Designing a nanobody against an RNA recognition motif protein from Ditylenchus destructor

The surface covered by this nanobody was formed by two helices and their neighboring loops, with a largely uncharged center and charged side chains around the rim. It belonged to an RNA recognition motif domain-containing protein from Ditylenchus destructor. All structures and binding outcomes here were computational estimates, and none was measured.

The target sequence: MASIVVDNLSGTVTEDDLREEFSTYGKVTNIRLNNGSATIDFDTFKASQVAIGCMNNQELKGRLVHCHLQSTCNPSHAIH

The starting nanobody: EVQLVESGGGLVQAGGSLRLSCVASGIITDSNLMAWYRQPPGNERDWVATIYRTITVYADSVKGRFTVSRDNAKNTLYLQMNSLEPEDTATYYCWDNRRRIWGQGTLVTVSS

In silico complex, binder last:
């Protein structure tokens, strides 16, 4: 499991919008949406890499969003 | 206007293989995320596989049996489907994520 954070979301973005957009990058296992930011969990690290590569600095509902790996280390922390 | 045209569908017996093609009328590059989806009869369109640069990801139901690839010189996306099961019966669609366009679909029917 790998998580990404999506920042600078428009206030109009819903969890359904995120699920629709990010499901093309891999299997989404969870979404947590908080006021302008979301955490999206993928089942694989590869899926999270695709999502970041495609969506970082891209428009979602008219706003540029920023995507990055969640800033916590997991057991394999290398570590990226 | 760019169009996507899928081909290679047909009737195949369980355990068989098919290779689908999706030809784009415009240029595709490695930075262009491409995907395969499928719509089983009477059901919603489900994600199957994605290719972005050198990375491929697969839905659990097809992992180990399907392989997505592409030939950018031919503007073509491929889906190699092995060990087909009746549950793989669906119309298969190509998706260009950059352009947000679908192909018209190609029907795959897997008989037992």

Residues were numbered sequentially along each chain, without an antibody numbering scheme. In the starting model, the binder's CDR2 lay along the target helix spanning Lys46 to Cys54, while its framework met the target's Thr24, Gly26 and Lys27. Each trial was built on the best design so far, called the reference, and compared with it.

1. We began with Tyr52→Pro, Ile55→Leu and Arg100→Pro. The binder's Tyr52 had rested on target Val50, Gly53 and Cys54, its Ile55 had touched target Lys46, Gln49 and Val50, and its Arg100 had formed a salt bridge with target Glu21. The variant scored far below the reference. No reliable pose emerged, perhaps because the prolines removed contacts and constrained two loops, though the three effects could not be separated.

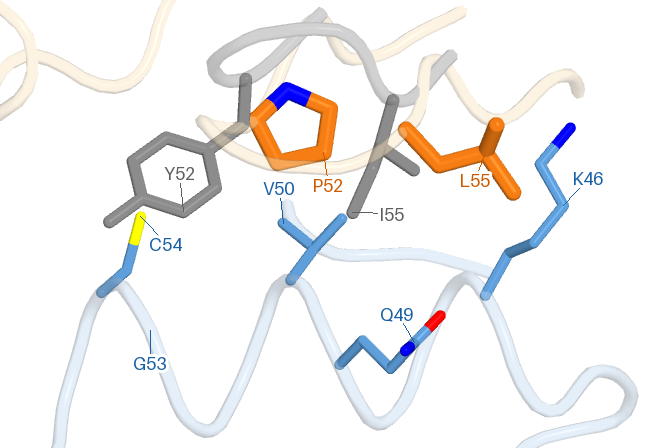
Tyr52→Pro and Ile55→Leu are laid onto the reference pose, with old side chains gray, new ones orange, and target Lys46, Gln49, Val50, Gly53 and Cys54 blue. Here and below, any dashes link polar atoms that lie close in one sampled model; only those that persist from model to model count as bonds in the text.

2. Next came Thr50→His and Asn97→Tyr. The threonine had hydrogen-bonded to the backbone of target Thr24, while the asparagine, in CDR3, had only grazed target Thr24 and Tyr25. Predicted binding was greatly reduced, and the binder could not be placed with confidence. Either larger side chain may have crowded the interface.

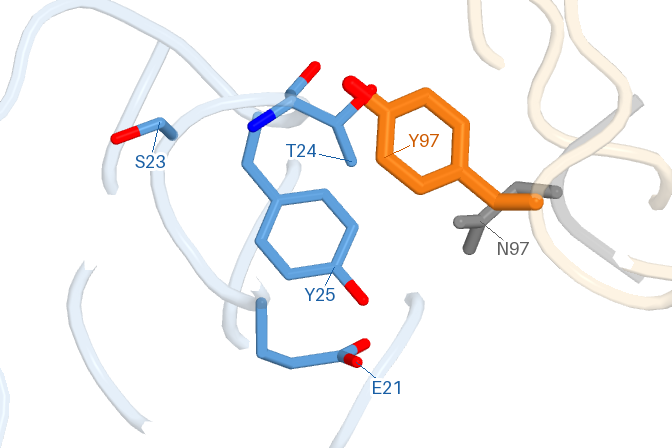
Asn97→Tyr is laid onto the reference pose near target Glu21, Ser23, Thr24 and Tyr25.

3. This trial took Asn97→Tyr alone, replacing the same light contact with target Thr24 and Tyr25. It underperformed the reference in silico and again gave no dependable pose. Tyrosine may have been too bulky here, and the milder loss suggested that Thr50→His had added harm of its own.

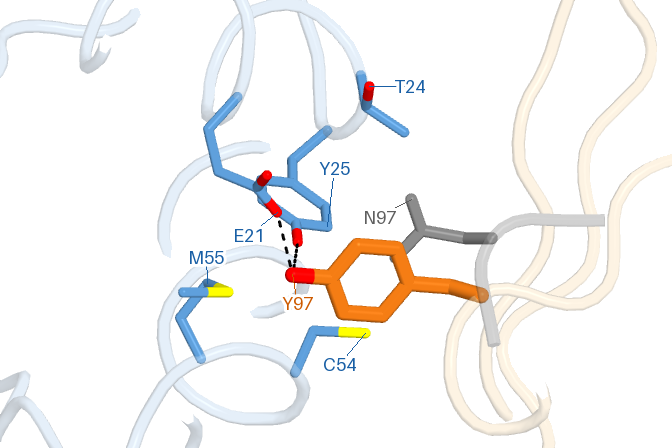
Asn97→Tyr is shown with target Glu21, Thr24, Tyr25, Cys54 and Met55.

4. In CDR1, Leu33→Asp replaced a side chain that had leaned against target Tyr25 and Cys54. The mutation was computed to be strongly unfavorable, leaving the pose uncertain. A carboxylate is costly to remove from water, which probably made it a poor match for this nonpolar patch.

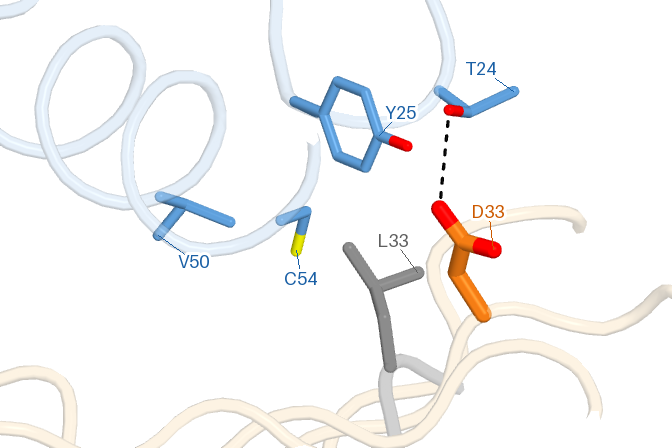
Leu33→Asp is shown with target Thr24, Tyr25, Val50 and Cys54.

5. Leu33→Thr and Thr50→Tyr changed both the leucine beside target Tyr25 and Cys54 and the threonine bonded to the backbone of target Thr24. The pair scored far below the reference, with no convincing complex. Reduced packing at binder position 33, crowding at 50, or both could have been responsible.

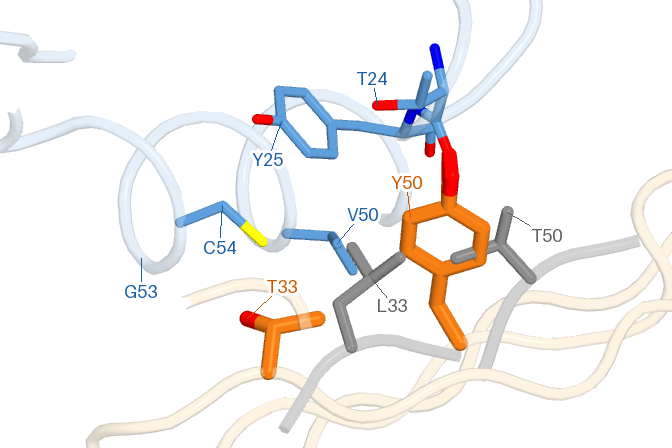
Thr50→Tyr and Leu33→Thr appear with target Thr24, Tyr25, Val50, Gly53 and Cys54.

6. Tyr52→Phe removed the hydroxyl from a CDR2 residue that had covered target Val50, Gly53 and Cys54 and hydrogen-bonded to the Gly53 backbone. Predicted binding was improved, and this variant became the reference. Phenylalanine kept the packing without the hydrogen bond, suggesting that the ring mattered and that the hydroxyl had not repaid the cost of shedding water.

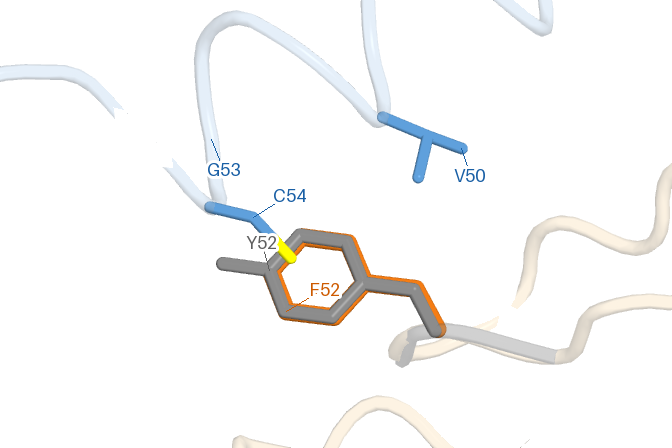
Tyr52→Phe is shown with target Val50, Gly53 and Cys54.

7. In CDR3, Asn97→Asp was paired with Arg100→Lys. The asparagine had brushed target Thr24 and Tyr25, and the arginine had been salt-bridged to target Glu21. The variant scored below the reference. Lysine preserved the bridge, but aspartate brought a negative charge near that same glutamate, a likely source of repulsion.

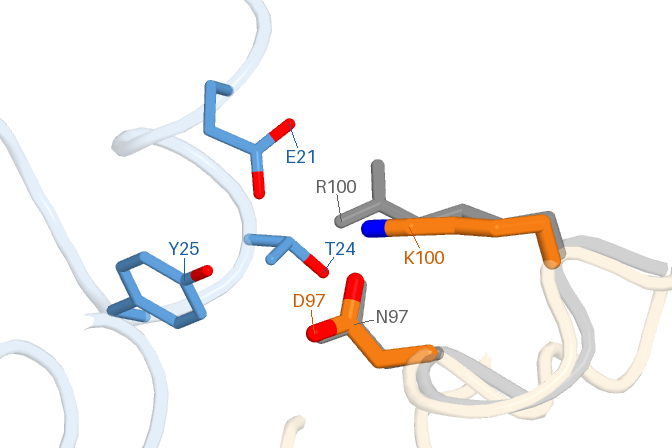
Asn97→Asp and Arg100→Lys appear with target Glu21, Thr24 and Tyr25.

8. Asn97→Asp then came by itself, altering only the residue that had skimmed target Thr24 and Tyr25. Predicted binding was reduced. The aspartate again sat near target Glu21, so it was enough to cause a loss in this setting, plausibly through repulsion with no new contact to offset it.

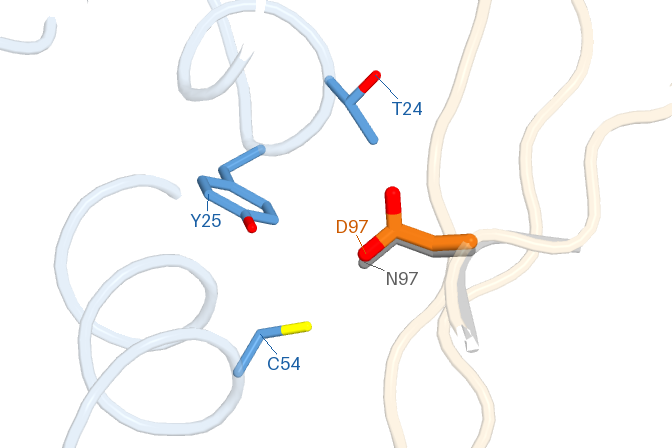
Asn97→Asp is shown with target Thr24, Tyr25 and Cys54.

9. Back in CDR2, the mutations were Phe52→Leu and Thr56→Asn. The ring had lain over target Val50, Gly53 and Cys54, whereas the threonine had scarcely reached target Lys46. The pair underperformed badly in silico and yielded no trustworthy pose. Losing the flat aromatic face seemed the likelier cause, although neither mutation was tried alone.

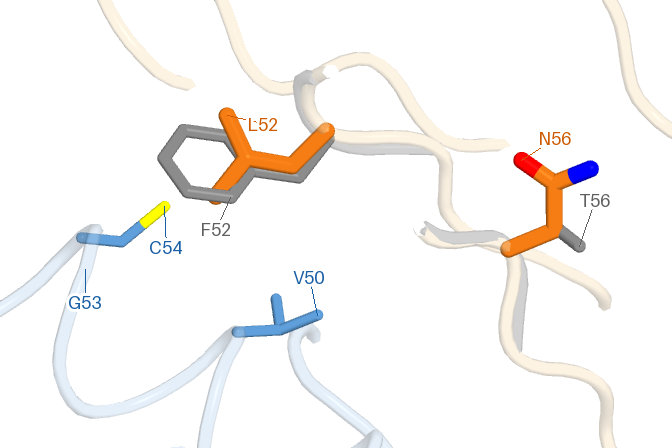
Phe52→Leu and Thr56→Asn appear with target Val50, Gly53 and Cys54.

10. Phe52→Pro and Val57→Trp replaced the ring on target Val50, Gly53 and Cys54 and the valine against target Lys46 and Ala47. Predicted binding was sharply reduced, and the binder's placement was unresolved. Proline may have distorted the loop and forfeited packing, or tryptophan may have overfilled the valine's space.

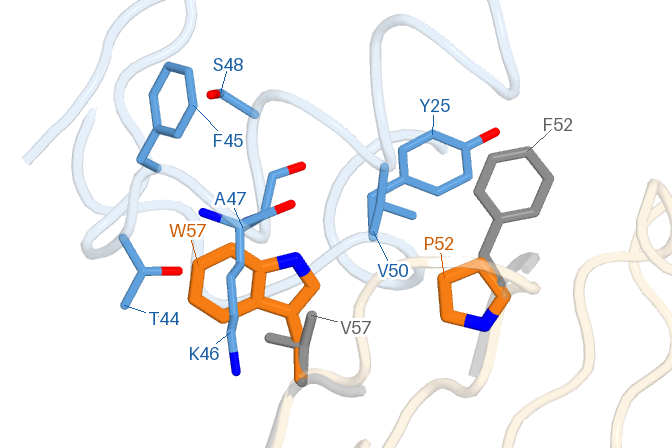
Val57→Trp and Phe52→Pro are laid onto the reference pose near target Tyr25, Lys46, Ala47 and Val50.

11. Leu33→Ala shortened a side chain that, in this reference, touched target Thr24, Tyr25 and Cys54. It was computed to be unfavorable. Alanine hardly reached target Cys54, and although binder Asn97 now settled against target Tyr25, that apparently did not make up for the lost packing.

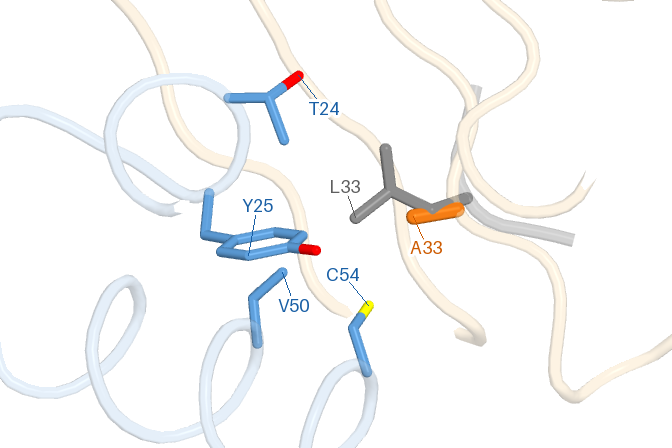
Leu33→Ala is shown with target Thr24, Tyr25, Val50 and Cys54.

12. Asp30→Asn, Leu33→Ala and Phe52→Trp came together. The aspartate, in CDR1, had made no lasting contact, the leucine had touched target Thr24, Tyr25 and Cys54, and the phenylalanine had covered target Val50, Gly53 and Cys54. The variant outperformed the reference in silico, and all three mutations were carried forward. Tryptophan kept the ring's contacts and added target Gln49, while alanine only grazed target Cys54 and the new asparagine found no steady partner. Elsewhere, binder Trp47 gained a hydrogen bond to the target's Thr24 backbone, and binder Asn97 rested against target Tyr25. The larger ring may have complemented the smaller residue at 33, but no single mutation could be credited.

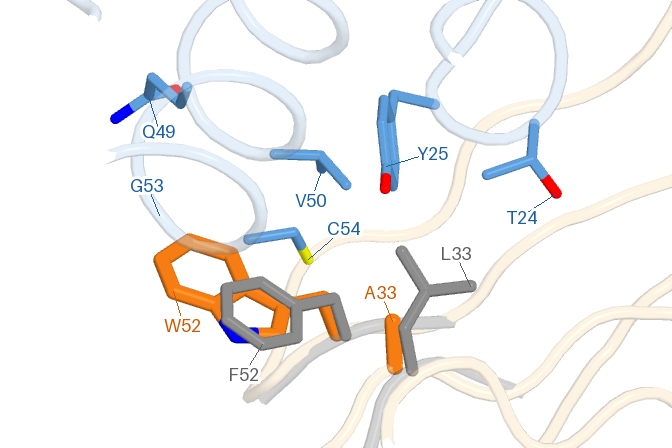
Phe52→Trp and Leu33→Ala appear with target Thr24, Tyr25, Gln49, Val50, Gly53 and Cys54.

13. Trp52→Ile exchanged the indole spanning target Gln49, Val50, Gly53 and Cys54 for a branched aliphatic group. It scored far below the reference, without a reliable pose. Hydrophobicity alone seemed insufficient: glycine leaves a shallow patch on a helix, which a broad ring probably covered better.

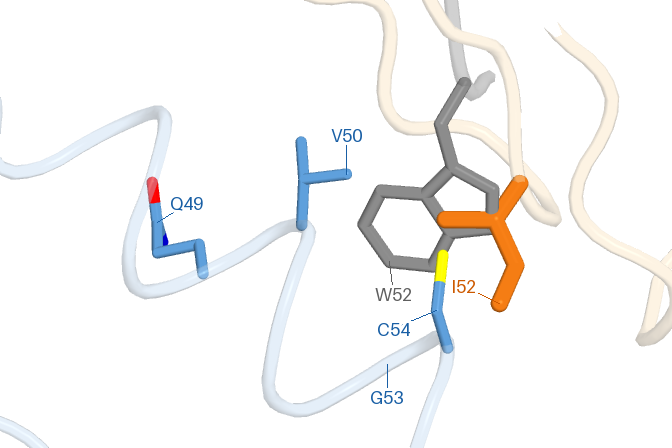
Trp52→Ile is shown with target Gln49, Val50, Gly53 and Cys54.

14. Asn97→Asp and Arg100→Lys were applied to the current reference, where the asparagine both touched and hydrogen-bonded to target Tyr25, and the arginine paired with target Glu21. The variant scored above the reference and replaced it. Lysine held the salt bridge, and aspartate kept both interactions with target Tyr25, despite lying near Glu21. This pair had been unfavorable in trial 7, when binder position 97 was scarcely engaged. Here, a charged hydrogen bond to the tyrosine may have outweighed the repulsion, though the lysine's share was not isolated.

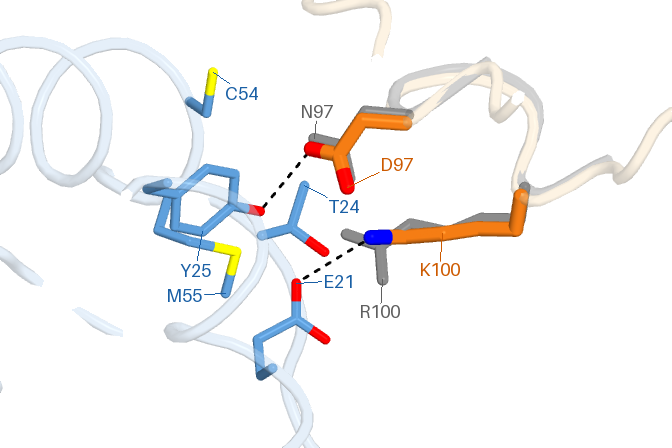
Asn97→Asp and Arg100→Lys appear with target Glu21, Thr24, Tyr25, Cys54 and Met55.

15. Trp52→Tyr and Asp97→His changed the ring over target Val50, Gly53 and Cys54 and the aspartate bonded to target Tyr25 near Glu21. The combination was computed to be strongly unfavorable. Histidine retained the interactions with target Tyr25 and reached Cys54, which the smaller ring at binder position 52 no longer covered. Binder Lys100 lost its salt bridge to target Glu21, and binder Tyr37 traded its hydrogen bond to target Thr24 for simple packing. These scattered changes suggested a shifted interface, for which either mutation could have been responsible.

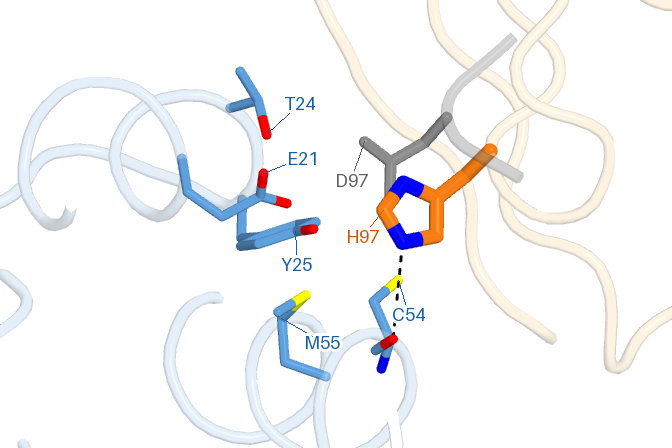
Asp97→His is shown with target Glu21, Thr24, Tyr25, Cys54 and Met55.

16. Ala35→Ser added a hydroxyl to a CDR1 residue that had only brushed target Thr24. Predicted binding was greatly reduced. Serine formed a hydrogen bond to that threonine, so the contacts did not explain the loss. Burying a polar group in a tight space was one possibility.

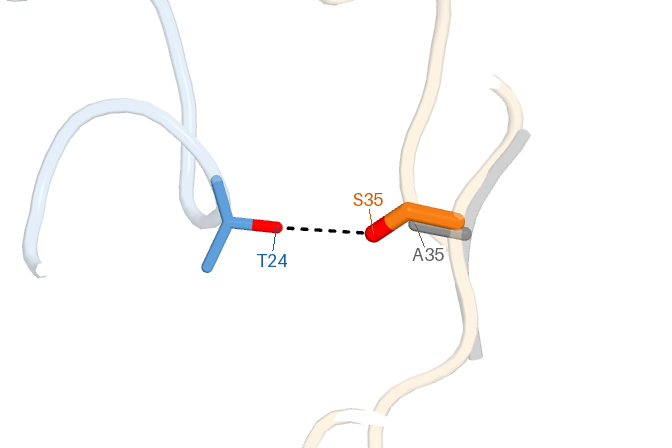
Ala35→Ser is shown with target Thr24.

The best design overall came from trial 14 and scored far above the start in silico. It carried Asp30→Asn, Leu33→Ala, Tyr52→Trp, Asn97→Asp and Arg100→Lys, and its interface was predicted with confidence.

Its sequence: EVQLVESGGGLVQAGGSLRLSCVASGIITNSNAMAWYRQPPGNERDWVATIWRTITVYADSVKGRFTVSRDNAKNTLYLQMNSLEPEDTATYYCWDDRRKIWGQGTLVTVSS

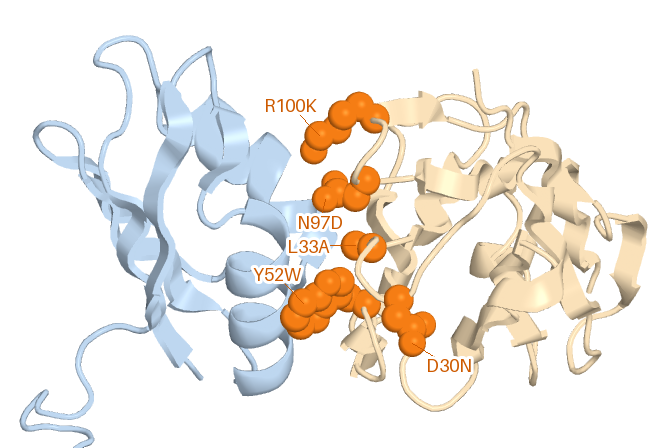
The whole final complex is shown with the target pale blue, the binder pale orange, and side chains that differ from the start as orange spheres.

So what did this target want from a binder? The predictions favored an aromatic ring at binder position 52, over target Val50, Gly53 and Cys54: phenylalanine ahead of tyrosine, and tryptophan in the best combination. Beside it, the binder's aliphatic Ile55 and Val57 covered target Lys46, Ala47, Gln49 and Val50. Target Thr24 anchored hydrogen bonds from binder Tyr37, Trp47 and Thr50. Around the rim, complementary charges paired binder Asp60, Lys63 and Lys100 with target Lys27, Asp43 and Glu21, respectively.

Other preferences depended on context. Alanine at binder position 33 was carried forward only alongside Trp52 and Asn30, and aspartate at 97 only once that position engaged target Tyr25. The predictions argued against aspartate at 33, serine at 35 and tyrosine at 97, and, less directly, against bulky rings at 50. An extra hydrogen bond was no guarantee of better predicted binding, and every variant without an aromatic ring at 52 scored far below its reference.